# Mutating a minibinder against an SRPBCC domain-containing protein

The target is an SRPBCC domain-containing protein from a Gammaproteobacteria bacterium. Its binding site spans strands, loops and part of a helix, with aromatic and aliphatic side chains bordered by acidic ones.

Target sequence: MEFFASLTSRATEQDLQKQLQIKTLVQFCGSIYEVVSCAGDRGEISMLWGLFEVRRESIRGGVRFSLPGCLNAVTWTVTISPDDSLGEVTVHCTINRRQHDADFIESLEDFIQDWRKGLTERLQPAKVRALKNP

Starting binder, a helical design of 83 residues: NEEEEENEEIFSEILSMHILLAKYLRHRNPEAFRELMRAMKDFAEEYAASAGAPPEVRREILLEFKELMESLLRKYMGEEALQ

Co-folded model of the target and the binder:
């Protein structure tokens, strides 16, 4: 099962990889409540679904975060398409199950939208106004 | 496996109660919120550690924590929250 949200941004792949760290997760997602501990690309976070170990990886186009101890195997990426001349940032979340609990599905929708909102507000540079250029 | 599917359903019920309590308590009662987050962590660790146990043993872990979550729902959000 997978979920998507997108926004327009002037941010580059390097901007995503620099700004999106375990220590900054609270700044970018309202569903992430606290970074309990952090050592480089691994840490522990308190979030909507509970307390989890979190792993971070640099990937082509941006970053990947995963919850290796999560029974639903929640994983999400924040990436910019290299072929997109307008600069579109995509948040893509996946789980390993086709769970039908409506409250959990809603929480995944909320999570992805909290990421979109946080990226819109905090990711630098903001390129949204460039799309108005006649 | 039907027994594993039943355990997954109980886990989903626990997660739904956790999501509801977490949203309710986060700004209303920070102390209760921290207790909830710790309880959920301890449960998740215990349940993961039981991965090699028979499904009925794992179900006992789930049912015990479900009962705790129902008591927390009743305590903080009232009896109607259990409907």
């Amino acid at each position: 099962m997978e979920f998507f949200a997108s926004l327009t941004s002037r941010a580059t792949e390097q901007d995503l990889q620099k700004q999106l760290q375990i220590k900054t997760l609270v700044q970018f997602c309202g569903s992430i409540y606290e970074v309990v501990s952090c050592a480089g690309d691994r840490g522990e976070i308190s979030m909507l679904w509970g307390l989890f170990e979190v792993r971070r990886e640099s990937i082509r186009g941006g970053v990947r975060f995963s919850l290796p101890g999560c029974l639903n195997a929640v994983t999400w990426t924040v990436t910019i398409s290299p072929d997109d001349s307008l600069g579109e940032v995509t948040v893509h979340c996946t789980i390993n199950r086709r769970q039908h609990d409506a409250d959990f599905i809603e929480s995944l929708e909320d999570f992805i939208q909290d990421w979109r909102k946080g990226l819109t507000e905090r990711l630098q540079p903001a390129k949204v106004r460039a799309l108005k250029n006649p | 496996n039907e027994e594993e599917e039943e355990n997954e359903e109980i886990f989903s019920e626990i997660l739904s109660m956790h999501i509801l309590l977490a949203k309710y308590l986060r700004h209303r009662n920070p102390e209760a919120f921290r207790e909830l987050m710790r309880a959920m962590k301890d449960f998740a660790e215990e349940y993961a550690a039981s991965a090699g146990a028979p499904p009925e043993v794992r179900r006992e872990i789930l049912l015990e924590f479900k009962e705790l979550m129902e008591s927390l729902l009743r305590k903080y959000m009232g009896e109607e929250a259990l409907q």

At the outset, the binder's first helix rests Leu15, His18 and Ile19 against target Trp49, while its second helix reaches target Tyr33, Glu44 and Leu71. All structures and changes in binding described here come from computation, not experiment. Each candidate is made from, and compared with, the best design so far, called the working design.

## p.Leu20Lys/p.Arg34His

What happens with lysine at binder position 20 and histidine at 34?

Prediction: The pair is expected to enhance affinity.

Leu20, in helix 1, has no lasting target contact, whereas Lys20 forms a salt bridge with target Asp103. Position 34, in helix 2, stays unengaged, and binder Arg26 loses its hydrogen bond to the backbone of target Gly30. The new charge pair is a plausible cause, though neither mutation is tested alone. Both carry forward.

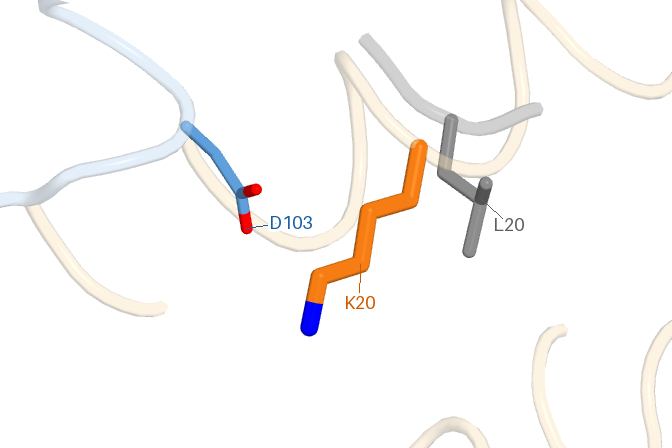
p.Leu20Lys near target Asp103, with the old side chain gray, the new one orange and the target residue blue. Throughout, dashed lines are the polar contacts of just the one model drawn; a bond that most other predictions lack is treated as absent in the text.

## p.Arg26Leu

Can leucine stand in for arginine in helix 1?

Prediction: This mutation is predicted to destabilize the complex.

Binder Arg26 lies against target Tyr33, where its charged, flat end could suit the aromatic ring. The leucine candidate cannot be placed reliably on the target, so its contacts are unknown. Arg26 stays.

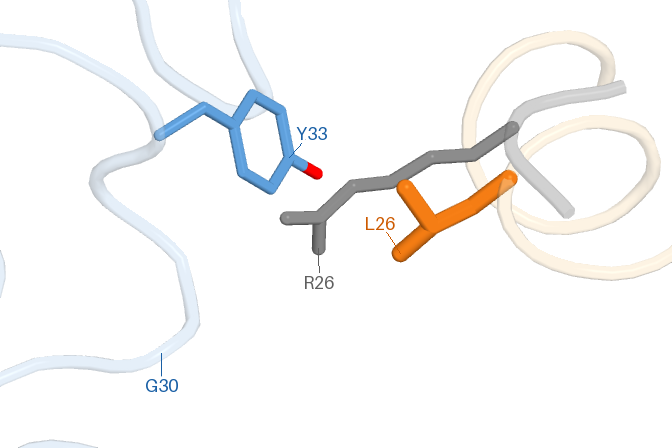
p.Arg26Leu with target Gly30 and Tyr33.

## p.Ser12Gly

What follows from removing the side chain at binder position 12?

Prediction: Glycine is expected to enhance affinity.

Ser12, in helix 1, hydrogen-bonds to target Gln99, while Gly12 only grazes target Asp101. The contacts do not explain the gain, and glycine usually makes helices less stable. Gly12 nevertheless joins the working design.

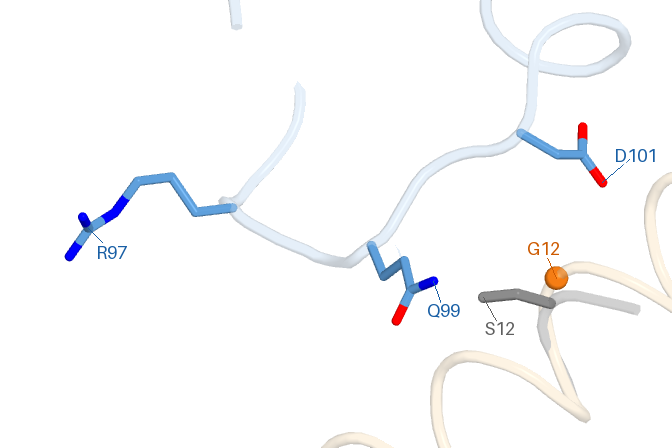
p.Ser12Gly beside target Arg97, Gln99 and Asp101.

## p.Ile19Met/p.Ala44Arg

How do longer side chains at binder positions 19 and 44 fare?

Prediction: Together they are predicted to stabilize the complex greatly.

In helix 1, Ile19 touches target Trp49 and Phe104; flexible Met19 spreads across Leu48, Trp49, Asp103 and Ser107. In helix 2, Ala44 scarcely reaches target Leu71, but Arg44 hydrogen-bonds to the backbone of target Leu51 and leans on Phe52. Binder Arg26 also gains a bond to the backbone of target Tyr33. Both new residues appear to cover the surface better, though their shares cannot be separated. Both are kept.

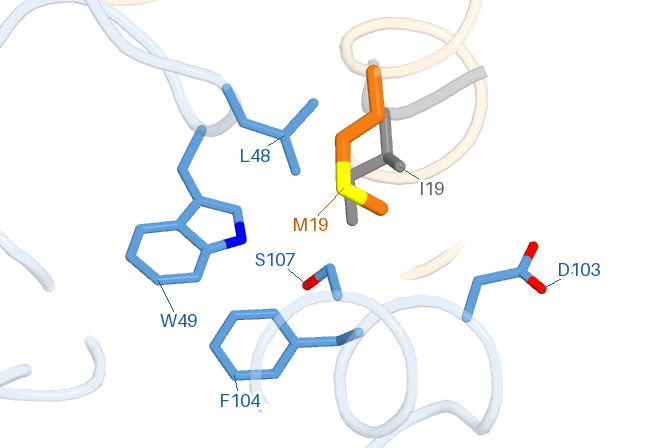
p.Ile19Met among target Leu48, Trp49, Asp103, Phe104 and Ser107.

## p.Glu67Ala

What does alanine do in place of glutamate in helix 3?

Prediction: Affinity is expected to stay about the same.

Neither residue engages the target consistently, which probably explains the indifference. Binder His18 gains a hydrogen bond to the backbone of target Trp49 without evident benefit. The working design retains Glu67.

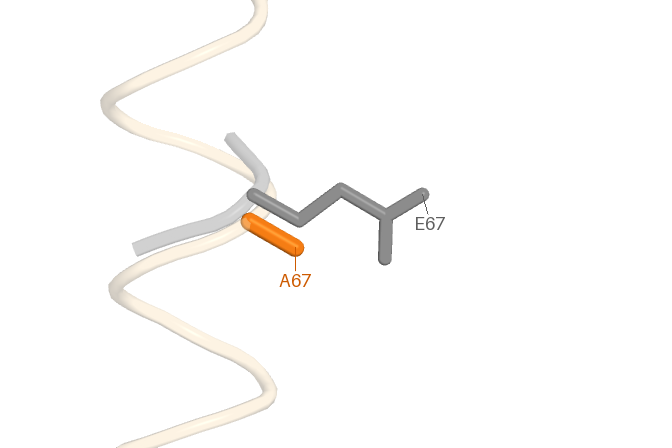
p.Glu67Ala, with no target residue near enough to draw.

## p.Arg26Leu

How does leucine at position 26 behave in the present working design?

Prediction: It is again expected to reduce affinity.

Leu26 still touches target Tyr33, but its hydrocarbon side chain cannot replace arginine's hydrogen bond to that residue's backbone. Binder Arg44 also loses its bond to target Leu51, and binder Tyr47 leaves target Leu71. Packing alone seems insufficient here, and Arg26 remains.

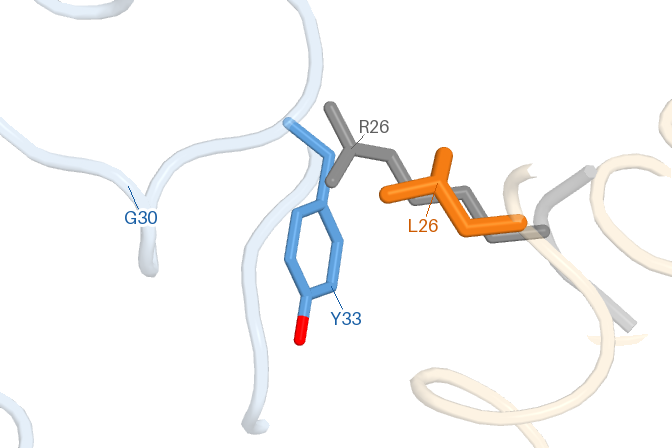
p.Arg26Leu alongside target Gly30 and Tyr33.

## p.His18Met/p.Phe33Ser

What if binder His18 becomes methionine and Phe33 becomes serine?

Prediction: The combination is predicted to destabilize the complex.

Met18 preserves the helix 1 contact with target Trp49 but lacks histidine's hydrogen bonds to the backbone of target Leu48 and Gly50. In helix 2, Ser33 gives up phenylalanine's packing against target Tyr33. Nearby contacts rearrange too, with binder Leu15 leaving target Trp49. Either missing ring could be responsible, and neither mutation is adopted.

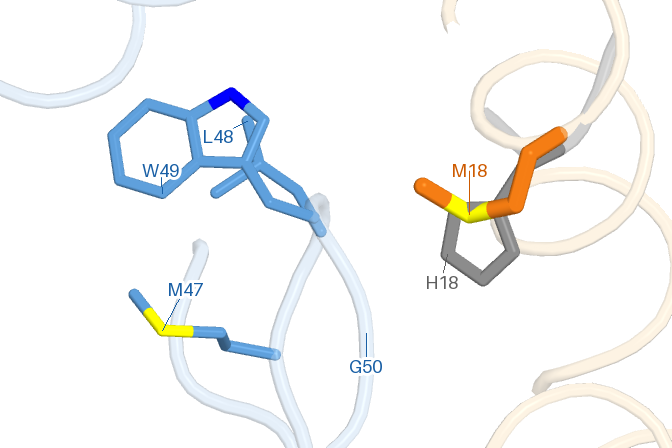
p.His18Met with target Met47, Leu48, Trp49 and Gly50.

## p.Lys41Ile

Does isoleucine suit position 41 in helix 2?

Prediction: It is expected to reduce affinity sharply.

Both side chains touch target Leu51, but only lysine makes a salt bridge with target Glu44. Because the packing survives this single mutation, the lost charge pair is the likely cause. Lys41 is retained.

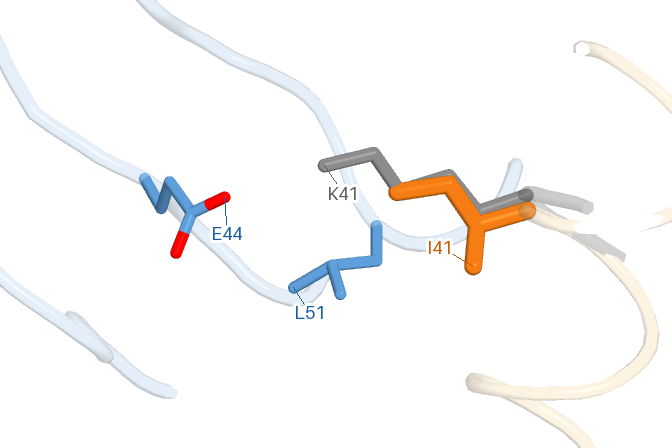
p.Lys41Ile next to target Glu44 and Leu51.

## p.Glu8Lys/p.Met19Gln/p.Arg44Leu

What comes of a charge reversal at binder position 8, an amide at 19 and leucine at 44?

Prediction: A large destabilization of the complex is predicted.

In the working design, Glu8 pairs with target Arg97, Met19 covers the patch around target Trp49, and Arg44 bonds to the target backbone. The new chemistry could disturb any of these, but the candidate's placement is too uncertain to say. It is set aside.

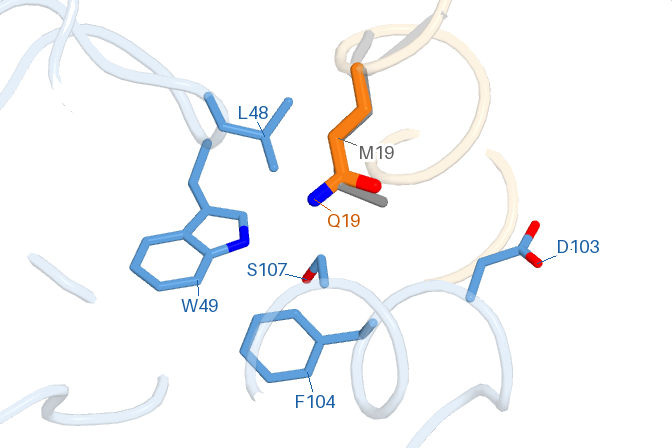
p.Met19Gln, overlaid on the earlier design's pose, with target Leu48, Trp49, Asp103, Phe104 and Ser107.

## p.Met19Ser

How does a small polar residue fare at binder position 19?

Prediction: Serine is expected to reduce affinity.

Of methionine's target partners, Ser19 keeps only Leu48, adding a hydrogen bond between their backbones. The binder shifts: its Glu8 finds new partners, but its Lys41 loses target Glu44, and its Ser16 and Arg26 lose hydrogen bonds. Methionine's reach may help seat the whole binder, and Met19 stays.

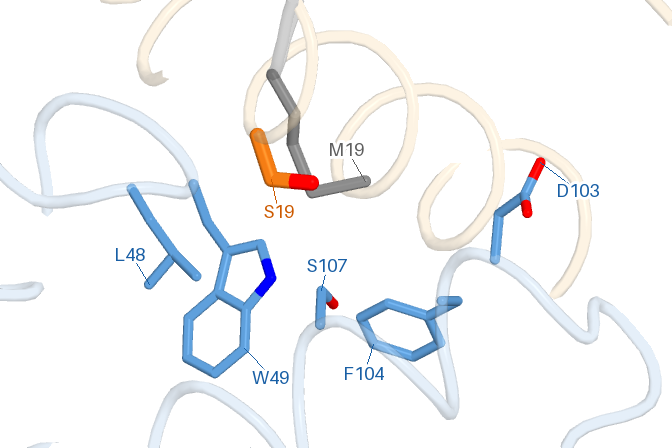
p.Met19Ser amid target Leu48, Trp49, Asp103, Phe104 and Ser107.

## p.Leu15Trp

What does tryptophan bring to position 15 in helix 1?

Prediction: It is predicted to destabilize the complex severely.

Leu15 contacts target Trp49 and Phe104. Trp15 keeps only Trp49, and the bridge from binder Lys41 to target Glu44 disappears. The larger ring may fit this aromatic patch poorly and unsettle the neighboring helix. The working design keeps leucine.

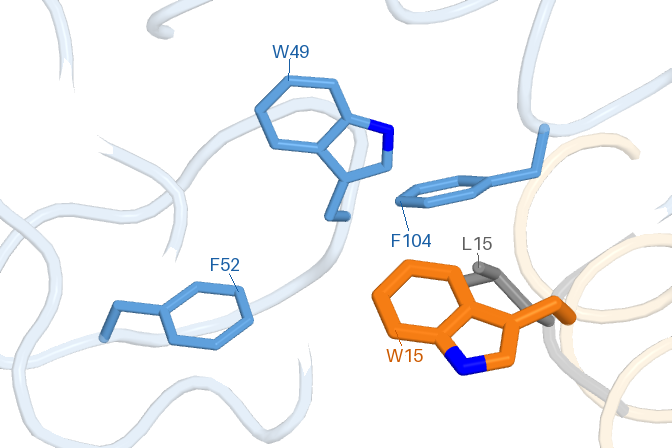
p.Leu15Trp with target Trp49, Phe52 and Phe104.

## p.Arg26His/p.Arg38Glu/p.Arg44Gly

What if these binder arginines become histidine, glutamate and glycine?

Prediction: The set is expected to reduce affinity greatly.

His26 touches target Tyr33 without arginine's backbone bond. Gly44 loses target Leu51 and Phe52 and merely brushes Leu71. Position 38, in helix 2, hardly meets target Leu51 either way. The missing backbone bonds are plausible causes, as is a more negative binder facing an acidic rim. None of these mutations is kept.

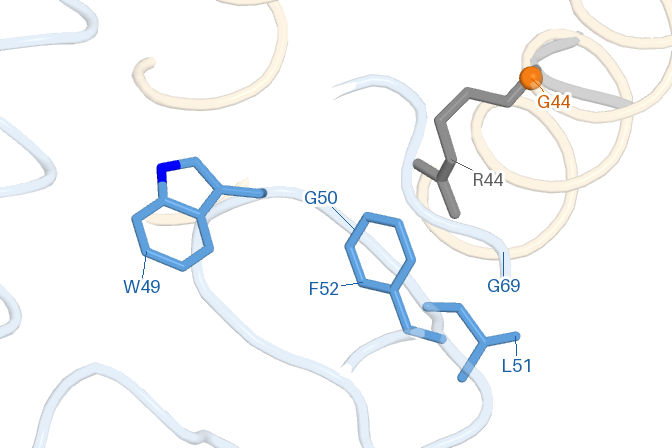
p.Arg44Gly near target Trp49, Gly50, Leu51, Phe52 and Gly69.

## p.Ser16Asn/p.His34Tyr/p.Arg44Trp

How does the binder respond to asparagine at 16, tyrosine at 34 and tryptophan at 44?

Prediction: The complex is predicted to be strongly destabilized.

Trp44 lies against target Phe52, Cys70 and Leu71 but drops the bond to the Leu51 backbone. In helix 1, Asn16 touches target Asp103 without serine's hydrogen bond, and binder Met19 loses Asp103 altogether. Tyr34 gives up a faint contact with target Glu34. Added packing apparently fails to offset these losses, and the candidate is dropped.

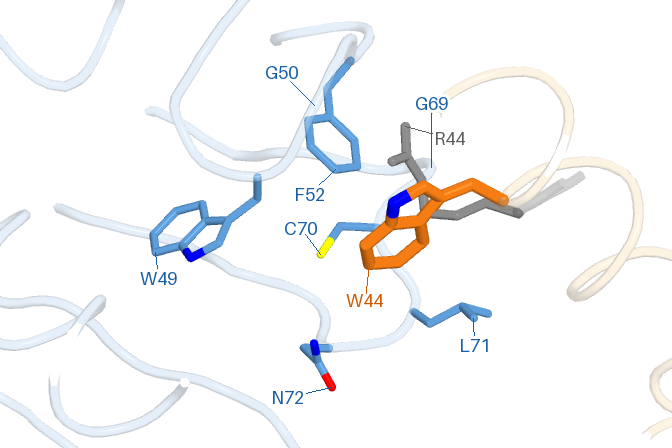
p.Arg44Trp with target residues including Phe52, Cys70 and Leu71.

## p.Glu6Leu/p.Phe11Tyr/p.Glu64Arg

What results from replacing two binder glutamates and adding a hydroxyl to Phe11?

Prediction: These mutations are expected to enhance affinity.

Tyr11, in helix 1, rests on target Leu71 as phenylalanine does. Positions 6 and 64, in helices 1 and 3, have no persistent target contact before or after. The contacts leave the gain unexplained, although a less negative binder might suit the acidic rim. All three enter the working design.

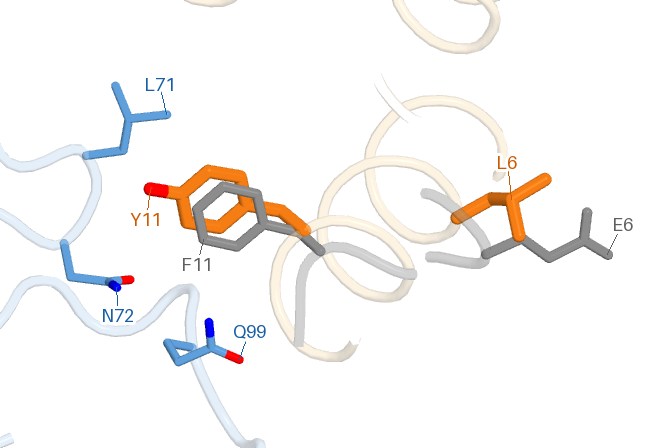
p.Phe11Tyr and p.Glu6Leu with target Leu71, Asn72 and Gln99.

## p.Phe33Tyr/p.Arg38Val/p.Tyr47Lys

What happens when helix 2 takes tyrosine, valine and lysine at these positions?

Prediction: A large reduction in affinity is expected.

The binder's new Tyr33 keeps contact with target Tyr33 and adds a hydrogen bond to target Ser46. Lys47 still touches target Leu71, while Val38 loses a marginal contact with target Leu51. In helix 1, however, Leu15 leaves target Trp49, and Met19 and Lys23 leave target Leu48. That loosening may outweigh the new bond. The working design is unchanged.

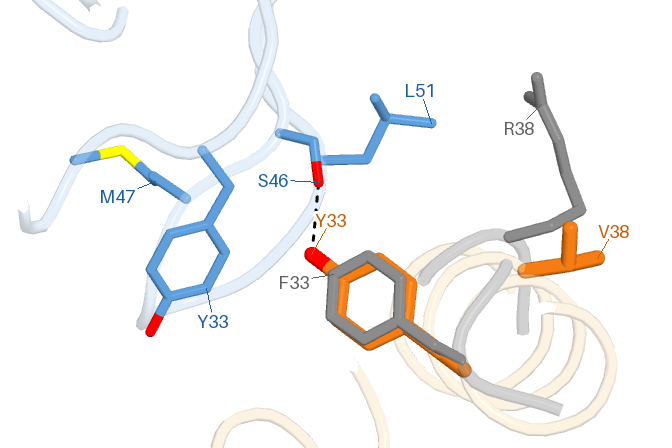
p.Phe33Tyr and p.Arg38Val with target Tyr33, Ser46, Met47 and Leu51.

## p.Glu8Ala/p.Met37Lys

Where do alanine in helix 1 and lysine in helix 2 lead?

Prediction: They are predicted to destabilize the complex greatly.

Glu8 touches target Arg98, whereas Ala8 touches Arg97. Met37 lies over target Gly50, whereas Lys37 forms a salt bridge with target Glu34. The binder shifts and gains some contacts, but its Met19 loses target Trp49 and Asp103. A new charge pair may be a poor trade for central packing, though neither mutation is isolated. Both are discarded.

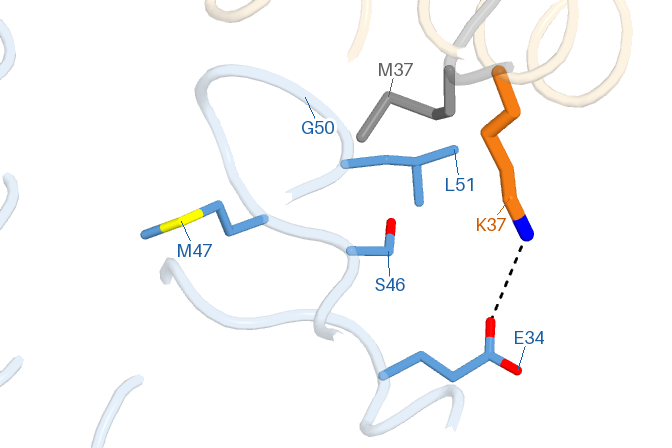
p.Met37Lys near target Glu34, Ser46, Met47, Gly50 and Leu51.

## What does this target want from a binder?

The best design overall carries p.Glu6Leu/p.Phe11Tyr/p.Ser12Gly/p.Ile19Met/p.Leu20Lys/p.Arg34His/p.Ala44Arg/p.Glu64Arg. Its interface is modelled with confidence, and its predicted affinity is far better than that of the starting binder.

Final sequence: NEEEELNEEIYGEILSMHMKLAKYLRHRNPEAFHELMRAMKDFREEYAASAGAPPEVRREILLRFKELMESLLRKYMGEEALQ

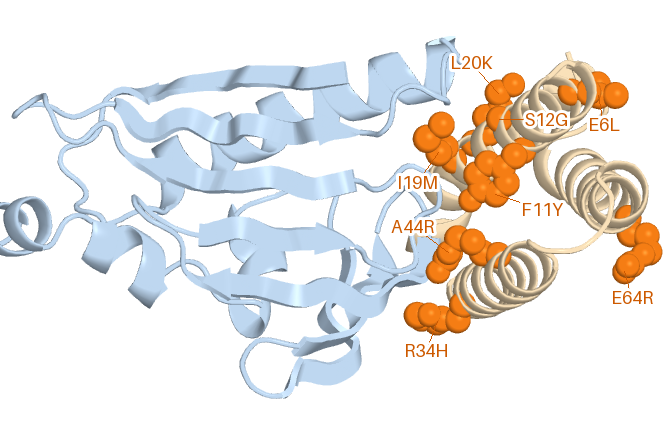
The final complex, with the target pale blue, the binder pale orange and side chains that differ from the start as orange spheres.

The predictions favor moderately sized nonpolar side chains around target Trp49, supplied by binder Leu15 and Met19. They also favor designs that keep binder Met37 over target Gly50, Phe33 against target Tyr33, and aromatic rings at 11 and 47 against target Leu71, although that evidence comes from combined mutations.

Around this packing, the favored polar residues are binder Lys41 for target Glu44, Ser16 for target Asp103, and Arg26 beside target Tyr33. Binder His18 bonds to the target backbone at Leu48 and Gly50, and Arg44 does so at Leu51 and Gly69.

The predictions argue against tryptophan at binder position 15, serine at 19, and purely hydrocarbon replacements at 26 or 41. Every candidate that replaces Arg44 also fares far worse, though always with other mutations present. A new hydrogen bond or salt bridge seems worthwhile only when the central packing survives.